The binder covered the face and edge of a β-sheet in an SHSP domain-containing protein from Hadarchaeum, along with neighbouring loops and part of the N-terminal segment. Small and nonpolar side chains lay at the centre of this surface, with lysines and glutamates around the rim.

Target sequence: MVKLPMVAPEICAHYHSGQRYEIHVKLPMVKKENIELSFSKKGFCIKAPRDDVVFATCYKLELPVDTNRIKTKYYDVEGLLEIIAPLLKPVKTKRIPIE

Starting design, an 84-residue minibinder: SEEELEELDLELRLNKSPNFPNSVWFEFKVKGKQVMGWANLDKNGKVKELDAIWLKETNKEYKFSKKSKKKLKKKIEEFYKEVQ

Folding the sequences together gives this model.
């Protein structure tokens, strides 16, 4: 039985001011059509086969996201998947004045 | 009357992400459809959280039966202990 090794892709997630996550997933040499991405409110799972390995992992988000407004863009030359995931309930903030 | 003991597709892997220490990634199939998910374990090696998603389906959490969830937790805990 020949199975390709599974490798966790490199993921960077940036949290923007209580409004959204901006997530970058590195998938070098992966064809866009081979990317399988699924979101829930709690996070996402990704599976992206390449000729030599299968990139696969799940990533938990601390704050729930609105799965109806998720946007993605794949930059095939760089092998970079960009995901914009707005929060389901944007976080309210309180301004603390500096005296 | 289909039996669920055909979970021959269950794969477990230690998740070595720095953002989620002590976690296990898993994957299995249900009637030919892929499910992926994660489990976070406490310091005693017990499953604390377990969540799963139907792969390729937006906003579709996989809902475990009580029996299948207990069985999966046990398999995850056994795997985690074995790979320590």
């Amino acid at each position: 039985m020949v199975k390709l090794p599974m490798v966790a892709p490199e993921i960077c997630a940036h949290y923007h001011s209580g409004q959204r996550y901006e997530i970058h997933v590195k998938l070098p040499m992966v064809k866009k059509e081979n990317i399988e991405l699924s979101f829930s409110k709690k996070g996402f799972c990704i599976k992206a086969p390449r000729d030599d390995v299968v990139f696969a992992t799940c990533y938990k988000l601390e704050l729930p996201v609105d799965t109806n407004r998720i946007k993605t863009k794949y930059y095939d030359v760089e092998g970079l998947l960009e995901i914009i995931a707005p929060l389901l309930k944007p976080v309210k903030t309180k301004r603390i004045p500096i005296e | 009357s289909e039996e669920e003991l055909e979970e021959l597709d269950l794969e477990l892997r230690l998740n070595k992400s720095p953002n989620f220490p002590n976690s296990v990634w898993f994957e299995f199939k249900v009637k030919g459809k892929q499910v992926m998910g994660w489990a976070n374990l406490d310091k005693n090696g017990k499953v604390k959280e377990l969540d799963a998603i139907w792969l390729k389906e937006t906003n579709k959490e996989y809902k475990f039966s009580k029996k299948s969830k207990k069985k999966l937790k046990k398999k995850i805990e056994e795997f985690y202990k074995e790979v320590q």

All structures and outcomes described here were predicted computationally, and none was measured.

At the start, binder strands placed Trp25, Met36, Trp38 and Ile53 over the target surface around Cys45 and Cys58. Binder Glu11, Glu27, Glu49 and Asp51 formed salt bridges with target Lys3, Lys47, Lys60 and Lys42, respectively. Each variant was built on the running best and compared with it, and mutations always refer to the binder.

The first variant, E49G/I53K/E57D, ranked worse than the starting design and could not be placed reliably on the target. It removed the strand 4 salt bridge to target Lys60, put a charge where Ile53 had packed on target Ser38, Ser40, Phe44 and Cys45, and shortened a loop residue whose backbone had hydrogen-bonded to Ser38. Burying a lysine may have been costly, but the mutations were not separated.

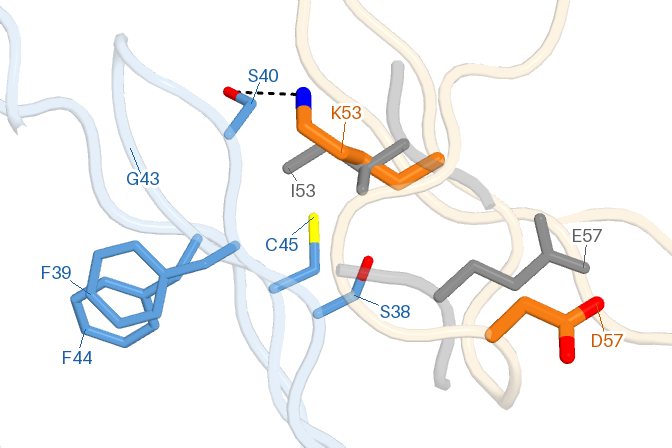
I53K and E57D near target Ser38, Phe44 and Cys45, with old side chains in gray, new ones in orange and target residues in blue. Throughout, dashed lines are the polar contacts of just the one model drawn; the description keeps to bonds found in a majority of the models.

N19A/I53R/E61D also came out behind in the prediction, again without a dependable binding mode. In the binder's loops, Asn19 had hydrogen-bonded to target Tyr59 and Glu61 had rested on target Ser40. A long cation at position 53 was common to both variants, suggesting, without isolating the cause, that this pocket disfavoured positive charge.

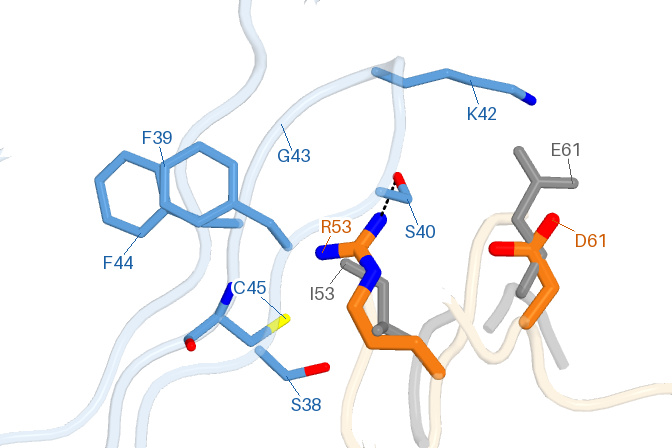
I53R and E61D with target Ser38, Ser40, Lys42 and Cys45.

E27S was predicted to boost binding greatly and became the running best. Glu27, on strand 2, had paired with target Lys47, whereas the serine only grazed target Met6. Elsewhere, binder Asp9 gained a salt bridge to target Lys3, and binder Arg13 gained packing on target Ala8 and a hydrogen bond to Thr57. The smaller side chain may have let the sheets settle together more favourably, outweighing the lost ion pair.

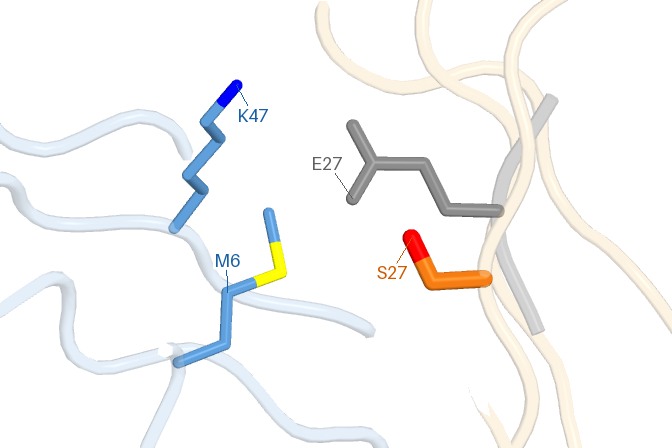
E27S with target Met6 and Lys47.

With N19H/L55S/T58S, the modelled interaction became much weaker, and no trustworthy complex emerged. Among these loop residues, Asn19 had packed on target Glu62, Leu55 had covered target Glu36, Cys45 and Lys47, and Thr58 had only brushed Phe39 and Thr67. Losing the leucine's nonpolar bulk was a plausible cause, though it was not tested alone.

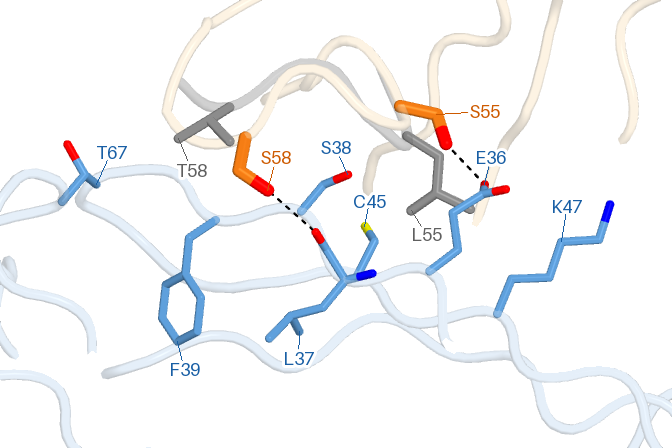
L55S and T58S near target Glu36, Phe39, Cys45, Lys47 and Thr67.

E57K was predicted to be tolerated, with no real change in rank, and was not kept. The loop glutamate had made only marginal contact with target Ser38, and the lysine made none that persisted. Binder Asn19 also lost its packing on target Glu62. Charge apparently mattered little at position 57.

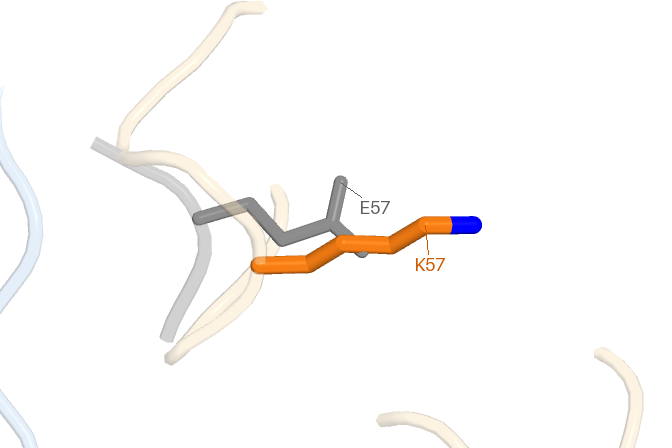
E57K, with no target residue near enough to be drawn.

D9S/N19Y/T58N ranked better and was carried forward, joining E27S in the running best. Ser9 gave up the salt bridge to target Lys3, Asn58 made no lasting contact, and Tyr19 packed on target Glu62 as the asparagine had. Binder Pro18 now lay against target Tyr59, and binder Asn59 hydrogen-bonded to the target's Phe39 backbone. Binder Leu55 left target Glu36, while a like-charge approach between binder Lys29 and target Lys47 disappeared. The aromatic ring may have helped seat its loop, but none of these loop mutations could be credited individually.

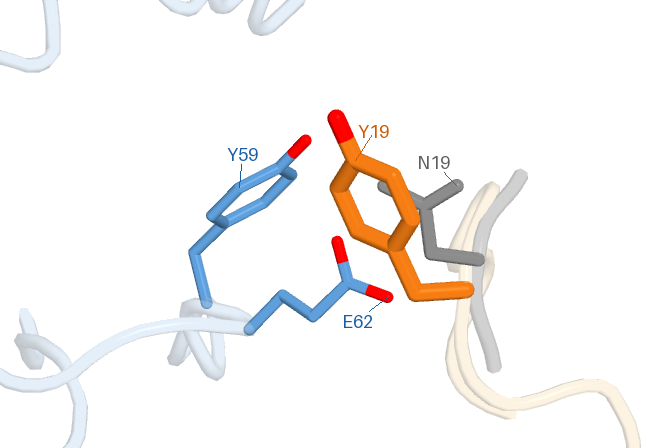
N19Y with target Tyr59 and Glu62.

W25V was predicted to be severely damaging. The strand 2 tryptophan had spanned target Met6, Ala56, Thr57 and Cys58, of which valine reached only Thr57 and Cys58. Binder Met36 and Trp38 picked up contacts, but Arg13, Pro18 and Tyr19 lost their packing on target Ala8, Tyr59 and Glu62, respectively. The broad indole ring therefore seemed to fill the centre of the interface and support the contacts around it.

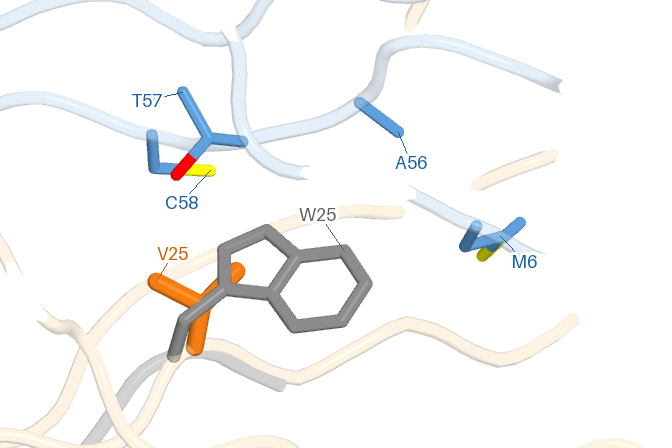
W25V over target Met6, Ala56, Thr57 and Cys58.

F20D was predicted to diminish binding. The loop phenylalanine had lain along target Lys60, Leu61 and Glu62, while the aspartate found no stable partner. Binder Pro18 and Tyr19 made new contacts with target Ala8, Pro9 and Ile11, but Glu11 lost its salt bridge and Arg13 lost its contacts with target Ala8 and Ala56. A short carboxylate was probably a poor substitute for a ring resting on the aliphatic parts of this stretch.

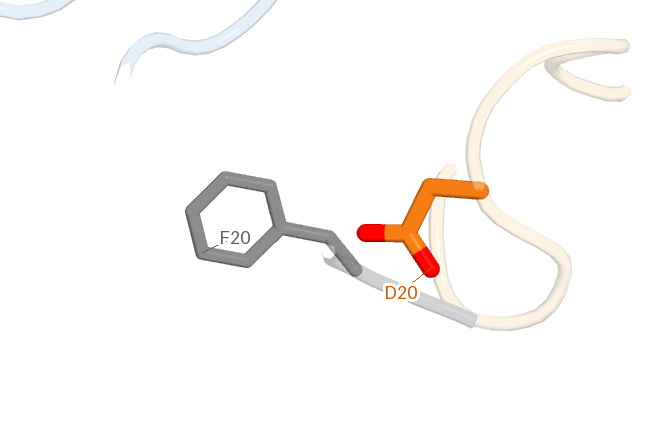
F20D, with the old binder laid onto the new pose and no target residue within drawing distance.

The variant W25V/N40T/I53L ranked far worse, and the binder shifted on the target. Neither Val25 nor Leu53 held the central contacts of its predecessor, and Thr40, on strand 3, lost the asparagine's light touch on target Lys60. Binder Glu11 and Arg13 lost contacts too. W25V alone had caused a large drop, so it could have accounted for much of this one.

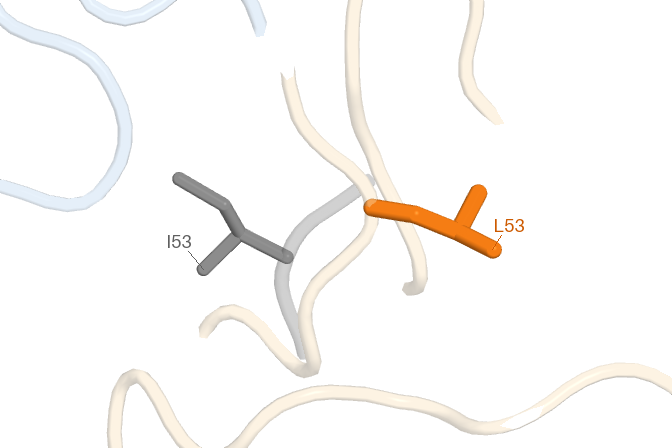
I53L, with the old binder laid onto the new pose and no target residue close enough to show.

G37S came out far behind in the prediction, which yielded no reliable arrangement of the two chains. Gly37, on strand 3 between Met36 and Trp38, had only just reached target Cys45 and Cys58. Even a serine may have been too large for this position, or may have disturbed the binder's own sheet.

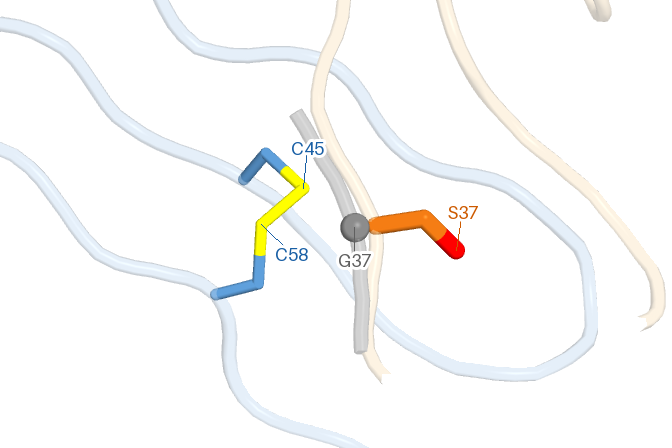
G37S near target Cys45 and Cys58, with the variant laid onto the earlier design's pose.

N59G left the modelled interaction essentially unchanged and was not adopted. The loop asparagine had packed on target Phe39 and hydrogen-bonded to its backbone, whereas glycine merely skimmed Ser38, Phe39 and Ser40. Binder Ile53 also lost contact with Phe39. These edge contacts seemed to contribute little.

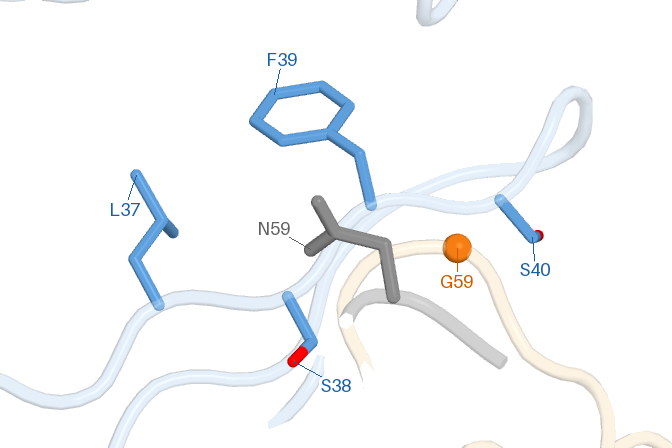
N59G beside target Leu37, Ser38, Phe39 and Ser40.

For F20D/I53L/N59G, the modelled interaction got weaker. Leu53 kept most of the isoleucine's packing, apart from target Cys45, and Gly59 formed a main-chain hydrogen bond with target Phe39. Asp20 again made no steady contact, and binder Arg13 lost its hydrogen bonds to target Ala56 and Thr57 and approached the like-charged Lys3. The resemblance to F20D alone pointed to the missing phenylalanine as the likely cause.

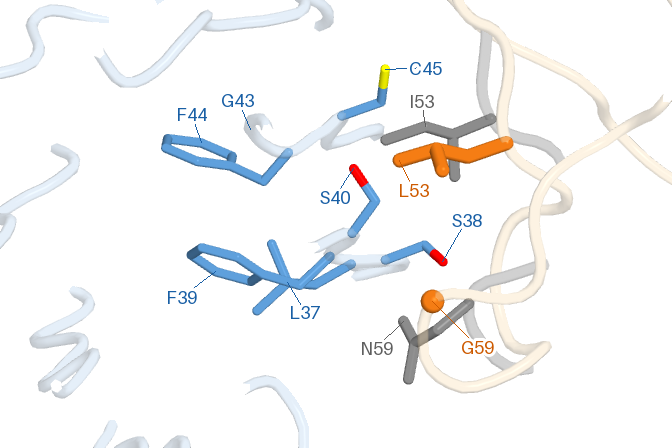
I53L and N59G with target Ser38, Phe39, Ser40, Phe44 and Cys45.

W54D ranked about level with the running best, which stayed in place. This strand 4 tryptophan had hydrogen-bonded to target Ser38 through its backbone, and the aspartate retained only a faint contact there. Binder Trp38 gained packing on target Tyr59, and binder Glu61 paired with target Lys42. Unlike Trp25, Trp54 had not packed on the target, which probably explained why its ring was dispensable.

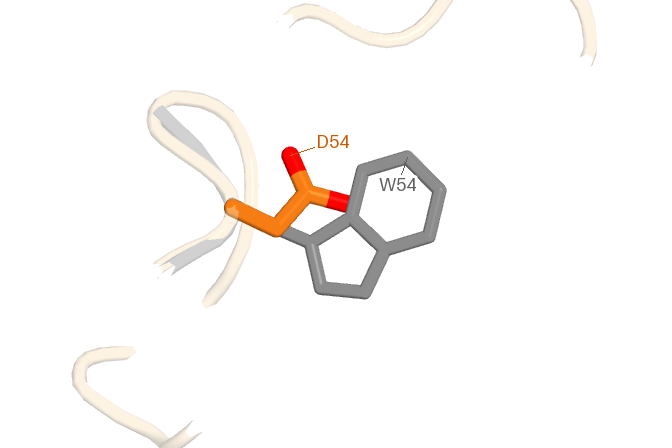
W54D, with no target residue in range to be drawn.

W25V/I53L/N59G was predicted to diminish binding sharply. Leu53 reproduced the isoleucine's contacts, and Gly59 lightly touched target Ser38 and Phe39. Val25 once more fell short of target Met6 and Ala56, while binder Arg13 and Pro18 lost contacts. The pattern closely matched that of W25V alone, again implicating the loss of the tryptophan.

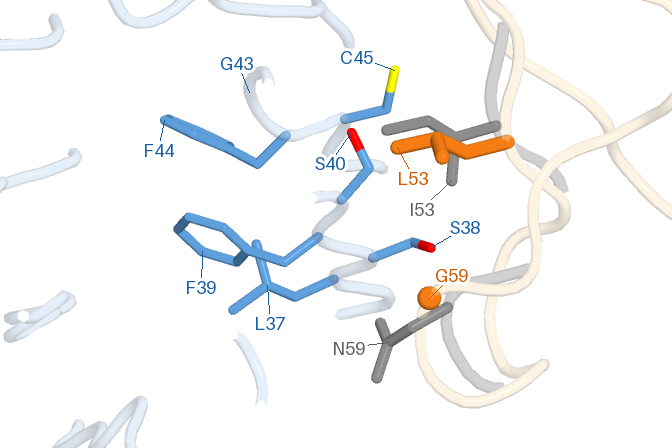
I53L and N59G against the target stretch from Leu37 to Ser40 and from Gly43 to Cys45.

M36Q/D51R/N59D ranked much worse, and its position on the target was uncertain. Met36, on strand 3, had packed on target Cys45, Lys47, Ala56 and Cys58, and Asp51, on strand 4, had paired with target Lys42. The variant thus put a polar amide in the centre, set an arginine opposite a lysine, and replaced the asparagine that had bonded to target Phe39. Either of the first two changes could explain the drop, but their effects were not resolved.

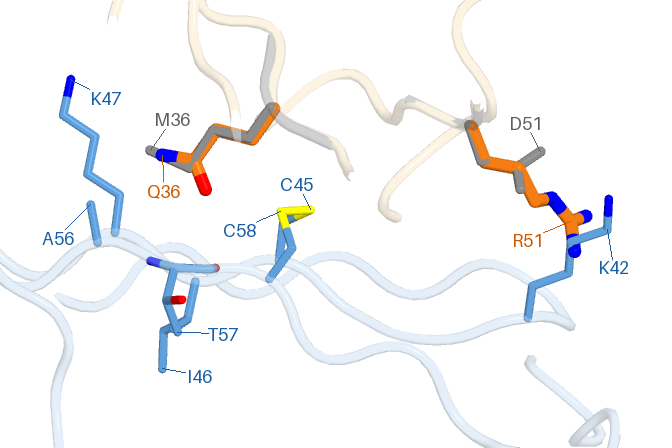
M36Q and D51R near target Lys42, Cys45, Lys47, Ala56 and Cys58, with the variant laid onto the earlier design's pose.

E11T/I53L/W54D was predicted to be tolerated, bringing neither gain nor loss, and was set aside. Thr11, on strand 1, lost the salt bridge to target Lys3, but Leu53 preserved the packing of Ile53, and Asp54 kept the backbone hydrogen bond to target Ser38. Binder Lys56 gained a salt bridge to target Glu36, while binder Asn59 lost its hydrogen bond. Leucine thus appeared acceptable at position 53, at least in this combination.

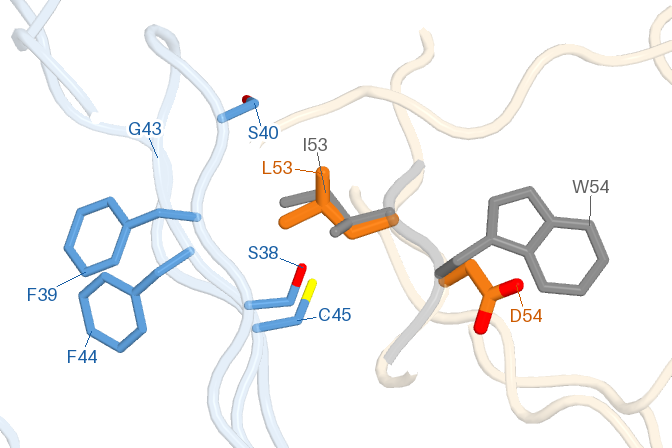
I53L and W54D with target Ser38, Phe39, Ser40, Phe44 and Cys45.

E11Q came out even in the prediction and was not retained. The neutral amide gave up the salt bridge to target Lys3 and only brushed Met6, while binder Leu55 regained packing on target Glu36. Together with the preceding variant, this suggested that the peripheral ion pair added little.

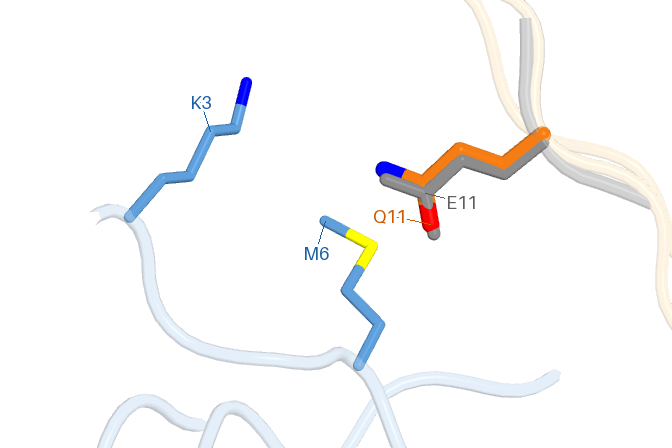
E11Q with target Lys3 and Met6.

The best design overall carried D9S/N19Y/E27S/T58N. It ranked far better than the starting design, and its interface was predicted with confidence.

Final sequence: SEEELEELSLELRLNKSPYFPNSVWFSFKVKGKQVMGWANLDKNGKVKELDAIWLKENNKEYKFSKKSKKKLKKKIEEFYKEVQ

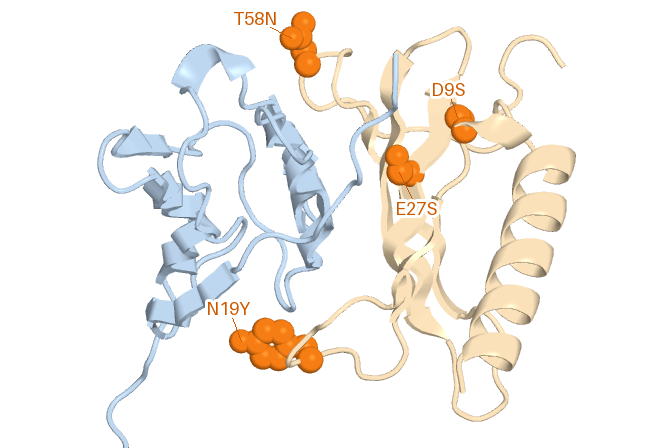
The whole final complex, with the target in pale blue, the binder in pale orange and the side chains that differ from the start as orange spheres.

The predictions favoured a binder that laid large nonpolar side chains across the target's sheet. The clearest preferences were for Trp25 over target Met6 and Ala56 to Cys58, Phe20 along target Lys60 to Glu62, and glycine at binder position 37. Serine at position 27 was strongly preferred to glutamate, despite the lost salt bridge. Binder Met36, Trp38, Leu55 and an isoleucine or leucine at position 53 completed the packing around target Cys45 and Cys58, although none was tested singly.

At the rim, the best design kept the hydrogen bonds of binder Arg13, placed binder Tyr19 on target Glu62, and set binder Glu49 and Asp51 against target Lys60 and Lys42. Binder positions 11, 54, 57 and 59 accepted the single substitutions tried. The predictions argued against shrinking Trp25, replacing Phe20 with an acid or adding a side chain at position 37. Less certainly, because the evidence came from combined mutations, they disfavoured positive charge at positions 51 and 53 and polar residues at 36 and 55.